# Nanobody swaps against a bacterial DUF2249 domain-containing protein

Target, a DUF2249 domain-containing protein: MEVDVRDVEPKDRLETILGAYRVLRAGATLRLTVDHDPSCMYYMLSATEPEGSFTFRKVDDGPEVWSAEVTRR

Starting nanobody, numbered sequentially along its chain: QVQLVESGGGLVQPGGRLRLSCAASGFTGSIKAMQWYRQSPGTERELVAAIVILIGATDYGDSVKGRFTISRDNAKTTVYLEMNSLKPEDTATYYCSALSGPPFYWGRGTQVTVSS

Structure prediction before any mutation:
């Protein structure tokens, strides 16, 4: 699933990404595109999801475009 | 009164097509995502398709990929499932689901039967 939130208003971005994650089927990958470091999303998922239930990998590290892959196990 | 109302189910021959609709009403917050699930008797519910409402991002179950298409209307309160090249194994009750806050909300389902 490709999720680009760069045109989403900042106040809606987190809920959009979390909503996408919550409908992601087991074994599927969410490809996230953002305009700043996505580490906040990693920490949010780590705090709310069971240990080992997902993997998170940064793909592009900016400075203008960041991307990450989140795989639901 | 949160409601999800599915429609468009019915009896169709193999190779046929159907279009399901799910109309959402009574939500006080924004709907983040909507989904179609299906279930045959004696089986677990299976994800068919999902859409992230704000951005239109989609995902599909492997058994329907390339045959089914999920979409939303301009008002983002109705989602559709276009079902093409239907097979007997697609026979199931199809449920609409919506994510708005922590819980998922569910419709009552609509029956799809594919049989010659």
């Amino acid at each position: 699933m490709e999720v680009d939130v760069r045109d989403v208003e900042p106040k809606d971005r987190l809920e959009t990404i979390l909503g996408a994650y919550r409908v992601l089927r087991a074994g599927a990958t969410l490809r996230l595109t953002v305009d700043h470091d996505p580490s906040c999303m990693y920490y949010m998922l780590s705090a709310t999801e069971p240990e080992g239930s997902f993997t998170f990998r940064k793909v592009d590290d900016g400075p203008e475009v960041w991307s990450a892959e989140v795989t639901r196990r | 009164q949160v409601q999800l109302v599915e429609s468009g189910g019915g009896l169709v021959q193999p190779g046929g097509r159907l279009r399901l609709s799910c109309a959402a009403s009574g939500f006080t917050g924004s709907i983040k995502a909507m989904q179609w699930y299906r279930q045959s008797p004696g089986t677990e519910r299976e994800l068919v398709a999902a859409i992230v409402i704000l951005i239109g991002a989609t995902d599909y179950g492997d058994s329907v990929k390339g045959r089914f298409t999920i979409s939303r209307d301009n008002a983002k309160t109705t989602v559709y499932l276009e079902m093409n090249s239907l097979k007997p194994e697609d026979t199931a009750t199809y449920y609409c689901s919506a994510l708005s806050g922590p819980p998922f909300y569910w419709g009552r389902g609509t029956q799809v039967t594919v049989s010659s």

Every structure and binding outcome here comes from calculation, not experiment.

## The surface around target Val23 and Met1

Q: Binder Ala33 rests against target Val23, and binder Gly101 makes a backbone hydrogen bond to target Arg22. What follows from swapping alanine 33 to glycine and glycine 101 to aspartate?

A: Predicted binding is far weaker than for the starting design, which stays the running best. The mutant has no reliable modelled position, so contacts cannot show which swap matters.

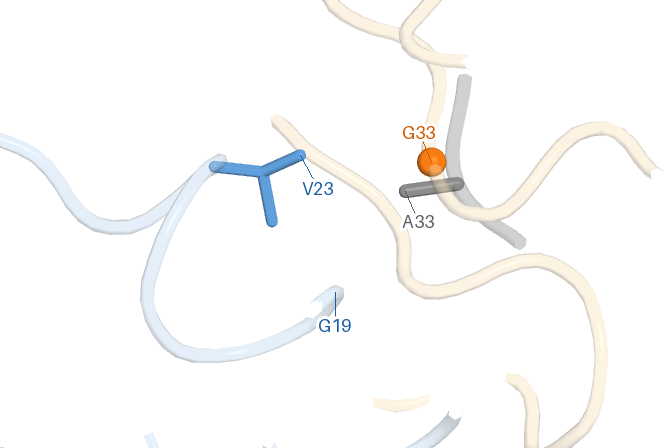
Alanine 33 to glycine beside target Gly19 and Val23, with the old side chain gray, the new one orange and target residues blue. Only one of the repeated predictions is pictured each time, with dashes for its possible hydrogen bonds; the discussion ignores those that don't recur across predictions.

Q: Binder Val52 touches target Met1 and Ala20, while binder Phe104 lies against target Arg22 and Val23. How does valine 52 to alanine with phenylalanine 104 to tyrosine fare?

A: It ranks far worse, and no dependable complex emerges. Trimming one nonpolar side chain and adding a hydroxyl to another could each spoil hydrophobic packing.

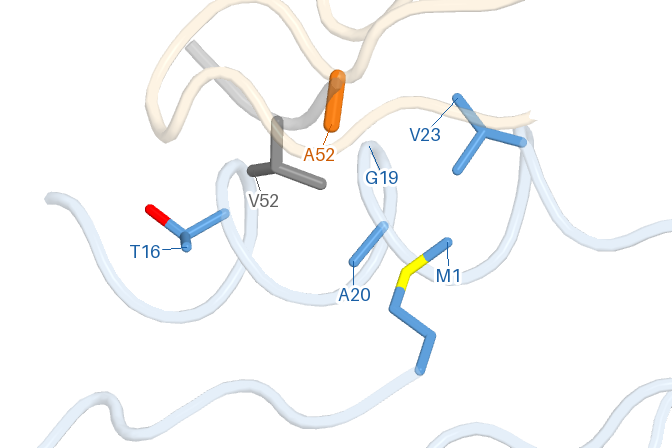
Valine 52 to alanine near target Met1, Thr16, Ala20 and Val23.

Q: Binder Ala57 grazes target Met1, Glu2 and Val3, and binder Pro102 has a backbone hydrogen bond to target Arg22. What about alanine 57 to isoleucine with proline 102 to leucine?

A: The pair is expected to hurt greatly. Its placement is uncertain, so crowding at 57 or a looser loop at 102 remains a guess.

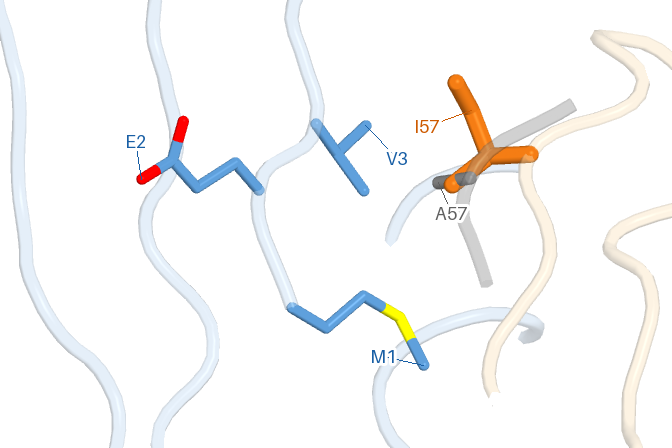
Alanine 57 to isoleucine beside target Met1, Glu2 and Val3.

## Target Arg22, Arg25 and their neighbours

Q: Binder Leu54 contacts target Val8, and the backbone of binder Gly101 bonds to target Arg22. What is the effect of leucine 54 to proline with glycine 101 to phenylalanine?

A: The predicted effect is negative. Pro54 only brushes target Thr16, while Phe101 meets target Glu15 and Leu18. Binder Leu99 loses target Gly19, and binder Pro102 loses its bond to target Arg22, suggesting that the CDR3 loop shifts.

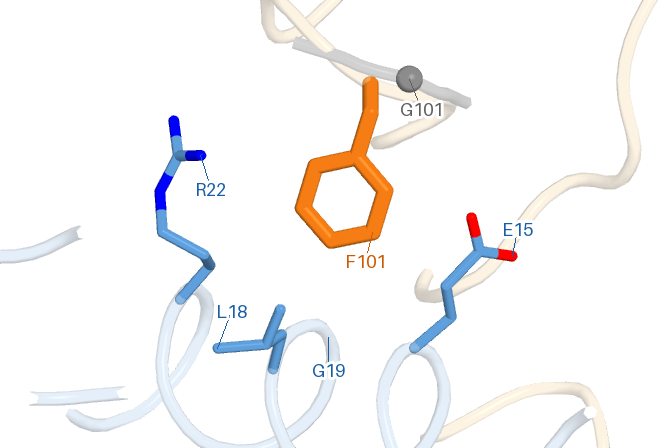
Glycine 101 to phenylalanine among target Glu15, Leu18, Gly19 and Arg22.

Q: Binder Asp59, in CDR2, forms a salt bridge with target Arg25. How does aspartate 59 to tyrosine rank?

A: It ranks far worse, with no trustworthy bound arrangement. Tyrosine is bulky and uncharged, so loss of the charge pair is a likely cause.

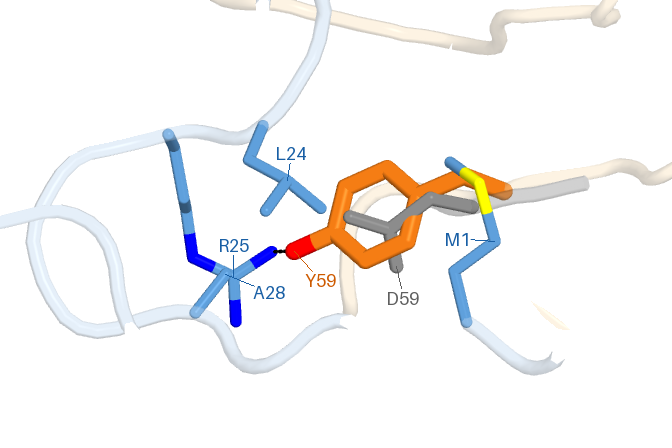
Aspartate 59 to tyrosine near target Met1, Leu24, Arg25 and Ala28.

Q: In the binder's CDR3, Leu99 covers target Gly19 and Arg22, and Phe104 covers target Arg22 and Val23. What do leucine 99 to glutamine and phenylalanine 104 to proline do?

A: The calculation strongly disfavors them and cannot place the mutant reliably. Both remove nonpolar surface that probably seats the loop against the target helix.

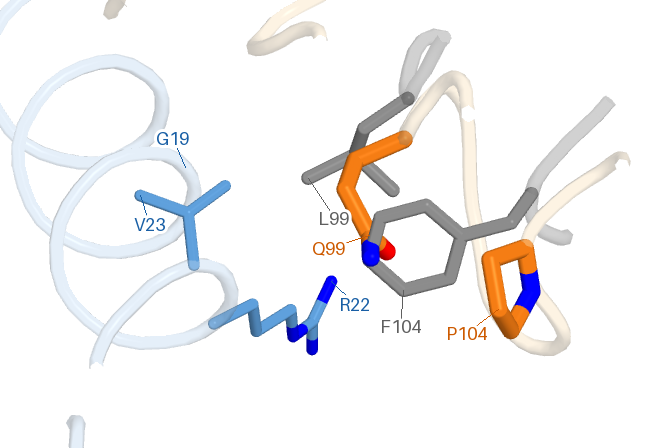
Leucine 99 to glutamine and phenylalanine 104 to proline by target Gly19, Arg22 and Val23.

Q: Binder Leu54 sits against target Val8, and binder Gly101 hydrogen-bonds to target Arg22. What happens with leucine 54 to isoleucine and glycine 101 to tyrosine?

A: Predicted binding is much weaker, and the new contacts are uncertain. Both mutants with a ring at 101 fall behind, but both also alter 54, leaving the cause open.

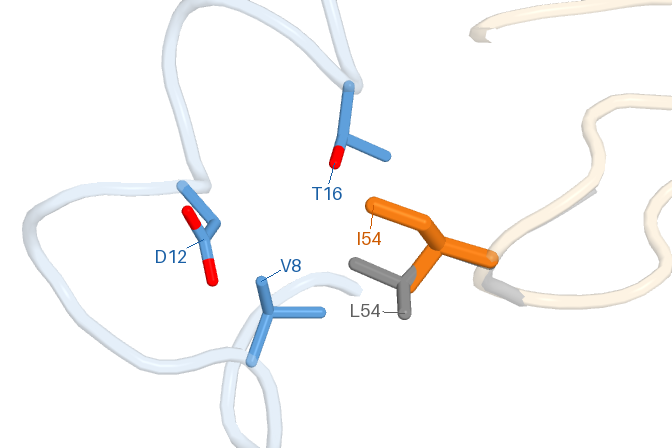
Leucine 54 to isoleucine near target Val8, Asp12 and Thr16.

Q: Binder Thr58 skims target Met1, and binder Leu99 leans on target Gly19 and Arg22. How do threonine 58 to isoleucine and leucine 99 to asparagine compare?

A: This mutant ranks worse and has no settled placement. An amide at 99 may again be a poor substitute for leucine's nonpolar surface, though neither mutant isolates that swap.

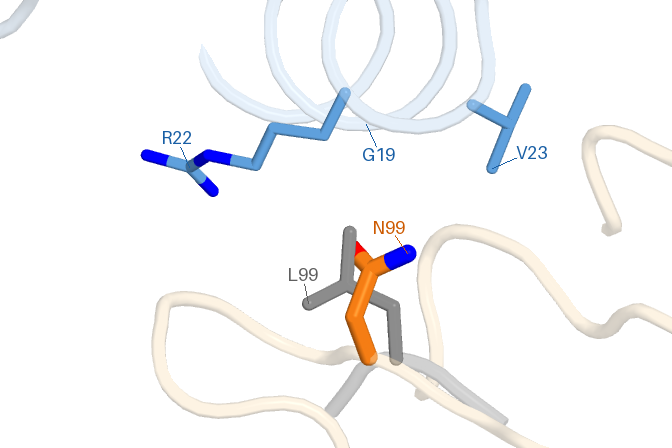
Leucine 99 to asparagine beside target Gly19, Arg22 and Val23.

Q: The ring of binder Phe104 spans target Arg22 and Val23. What does phenylalanine 104 to leucine do alone?

A: It is expected to hurt, and the complex is not modelled with confidence. Leucine is still hydrophobic, so the ring's reach or flat shape probably matters.

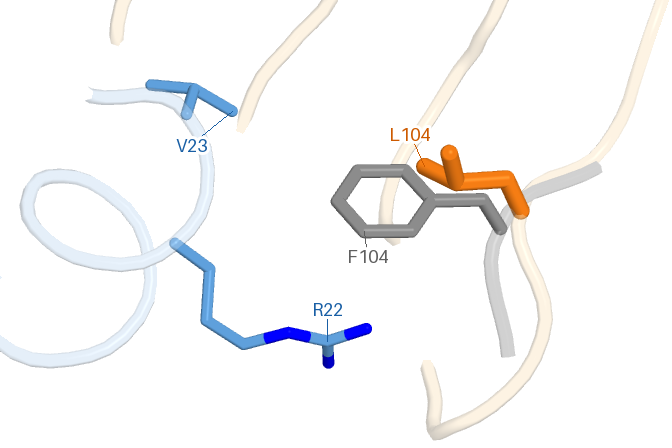
Phenylalanine 104 to leucine beside target Arg22 and Val23.

Q: Binder Ala33 touches target Val23, and binder Ala57 just reaches target Met1, Glu2 and Val3. What comes of alanine 33 to phenylalanine with alanine 57 to isoleucine?

A: The predicted effect is strongly negative, with no dependable structure. A ring may not fit at 33, although Ile57 also appeared in an earlier disfavored pair.

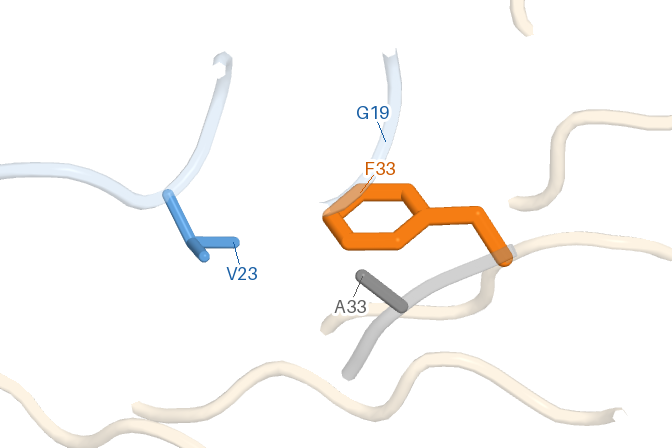
Alanine 33 to phenylalanine near target Gly19 and Val23.

## The helix around target Asp12, Glu15 and Thr16

Q: Binder Ile55, in CDR2, contacts target Val3 and Thr16. How does isoleucine 55 to valine fare?

A: Predicted binding is about the same, and the swap is not kept. Val55 retains target Thr16 but loses target Val3, which suggests that contact adds little.

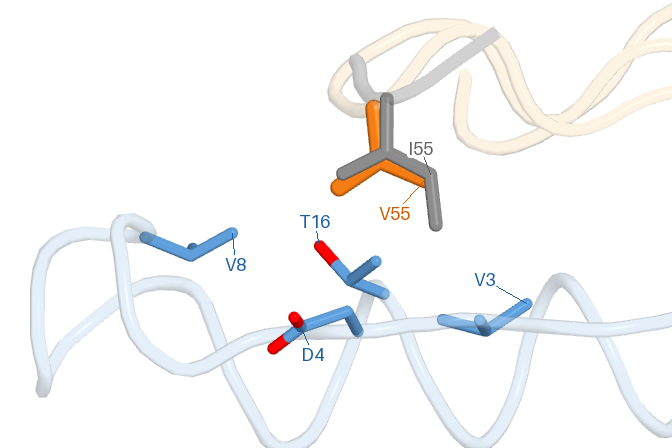
Isoleucine 55 to valine among target Val3, Asp4, Val8 and Thr16.

Q: Binder Leu54, also in CDR2, makes a nonpolar contact with target Val8. What about leucine 54 to arginine?

A: Predicted binding is stronger, and this mutant becomes the running best. Arg54 lies along target Val8, Asp12 and Thr16, forms salt bridges with Asp12 and Glu15, and hydrogen-bonds to Thr16. Binder Ser30 also gains a hydrogen bond to target Glu15. Arginine's long stem probably preserves the packing while its positive tip complements the acidic patch.

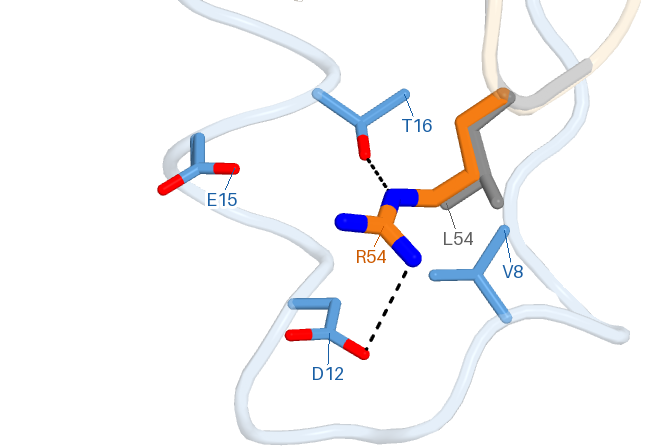
Leucine 54 to arginine among target Val8, Asp12, Glu15 and Thr16.

Q: Binder Ala33 meets target Val23, and binder Arg54 pairs with target Asp12 and Glu15 while touching Val8 and Thr16. What follows from alanine 33 to histidine with arginine 54 to tyrosine?

A: The mutant ranks far worse and cannot be positioned reliably. Tyrosine cannot supply the salt bridges, and histidine may crowd target Val23; either could contribute.

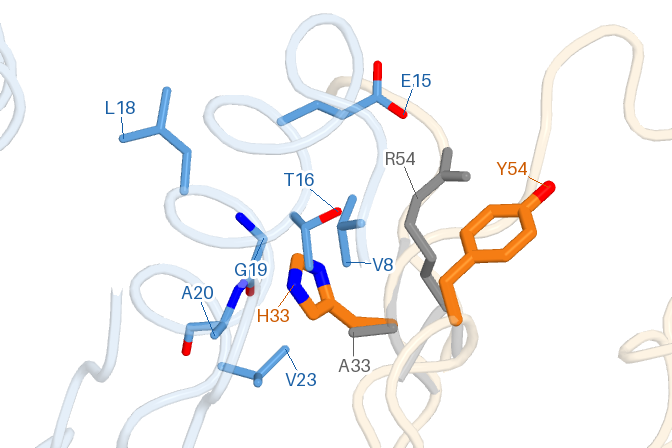
Arginine 54 to tyrosine and alanine 33 to histidine, overlaid on the earlier design's pose near target Val8, Glu15, Thr16 and Val23.

Q: Binder Lys32 lies against target Glu15, and the backbone of binder Pro102 bonds to target Arg22. How do lysine 32 to alanine and proline 102 to arginine rank?

A: The calculation favors the pair, and both join the running best. Ala32 and Arg102 keep those same contacts, while binder Ala33 loses target Val23 and binder Arg54 loses its packing against target Val8 and Thr16. The contacts do not explain the gain.

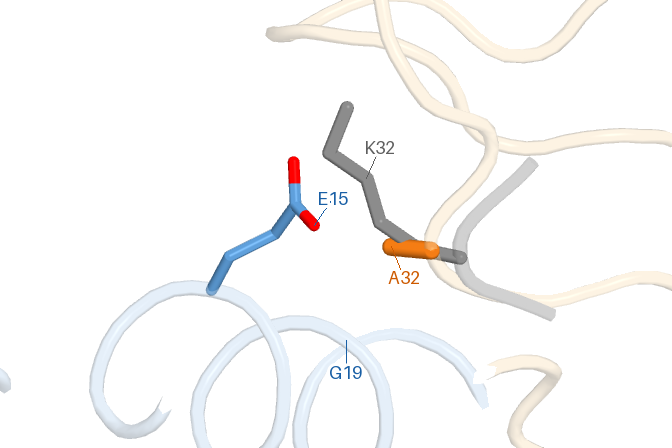
Lysine 32 to alanine beside target Glu15 and Gly19.

## Along the helix from target Glu15 to Val23

Q: Binder Ser30 hydrogen-bonds to target Glu15, and binder Phe104 rests on target Arg22 and Val23. What do serine 30 to aspartate and phenylalanine 104 to asparagine do?

A: They are expected to hurt badly. Asp30 hardly reaches target Glu15, and Asn104 finds no lasting partner. Binder Ala32 loses target Glu15, and binder Arg102 loses its bond to target Arg22. Charge repulsion at 30 and the missing ring at 104 are both plausible causes.

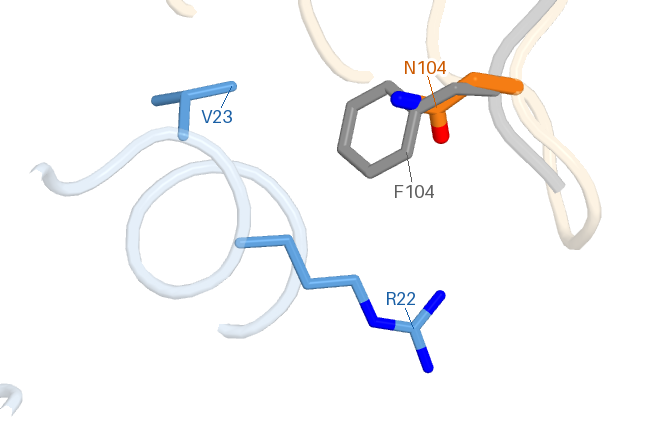
Phenylalanine 104 to asparagine near target Arg22 and Val23.

Q: Binder Ala50 touches target Val23, and binder Ile55 touches target Val3 and Thr16. What results from alanine 50 to threonine with isoleucine 55 to valine?

A: The predicted effect is positive, and both swaps enter the running best. Thr50 keeps target Val23, and Val55 keeps only target Thr16. Binder Ala33, Arg54 and Gly101 gain contacts with target Val23, Val8 and Arg22, respectively, while binder Ala32 loses target Glu15 and binder Phe104 loses target Arg22. Val55 alone was neutral in an earlier design, so threonine may fill space usefully, but its effect is not isolated.

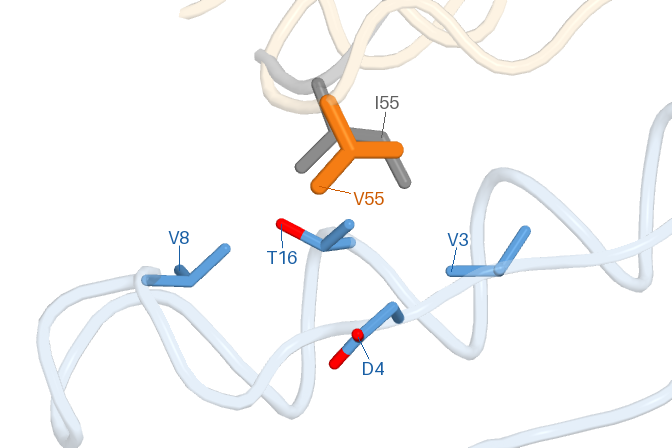
Isoleucine 55 to valine near target Val3, Asp4, Val8 and Thr16.

Q: Binder Thr50 and Phe104 both contact target Val23. How does threonine 50 to glutamine with phenylalanine 104 to leucine fare?

A: Predicted binding is far weaker. Gln50 touches target Val23 and hydrogen-bonds to its backbone, and binder Val55 reaches target Val3. However, Leu104 has no stable contact, binder Ala33 and Gln35 lose target Val23, and binder Gly101 loses its bond to target Arg22. The new contacts apparently cannot offset the disturbed packing.

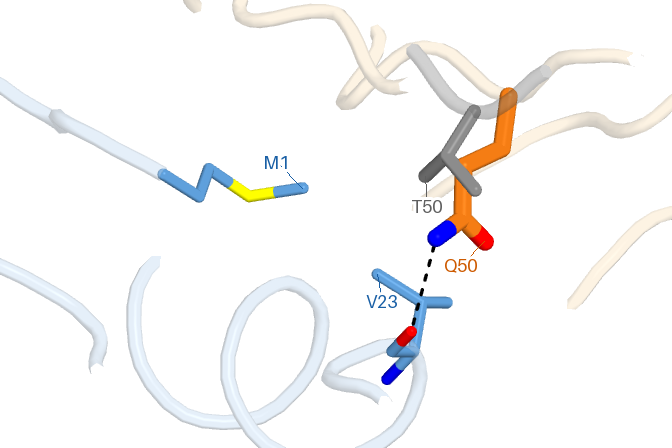
Threonine 50 to glutamine beside target Met1 and Val23.

## The whole interface

The overall best carries lysine 32 to alanine, alanine 50 to threonine, leucine 54 to arginine, isoleucine 55 to valine and proline 102 to arginine. It ranks far better than the start, with moderate confidence in its predicted interface.

Final nanobody: QVQLVESGGGLVQPGGRLRLSCAASGFTGSIAAMQWYRQSPGTERELVATIVIRVGATDYGDSVKGRFTISRDNAKTTVYLEMNSLKPEDTATYYCSALSGRPFYWGRGTQVTVSS

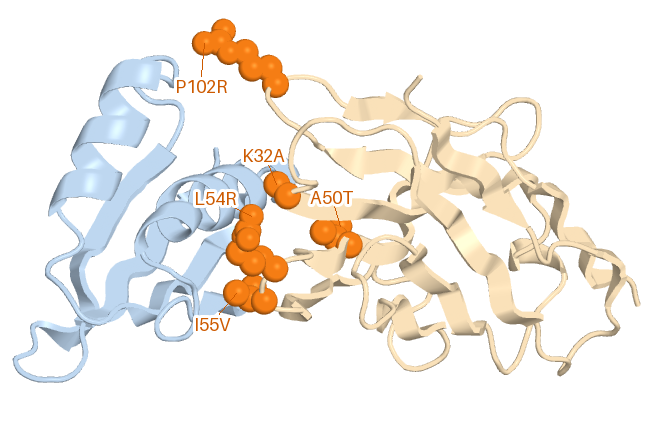
The final complex, with the target pale blue, the binder pale orange and side chains that differ from the start as orange spheres.

The predictions favor complementary charges on either side of a nonpolar centre. Binder position 54 suits arginine, facing target Asp12 and Glu15, while binder Asp59 and Asp62 pair with target Arg25. Between them, binder Ala33, Gln35, Thr50 and Phe104 surround target Val23. Binder Val52 and Leu99 add nonpolar packing, and the binder backbone at 101 and 102 holds target Arg22.

Single swaps argue against tyrosine at binder position 59 and leucine at 104, and every mutant lacking Phe104 ranks lower. With less certainty, because the swaps came in pairs, the predictions also disfavor replacing binder Ala33 or Gly101, shrinking Val52, or placing aspartate at 30, isoleucine at 57 or an amide at 50 or 99.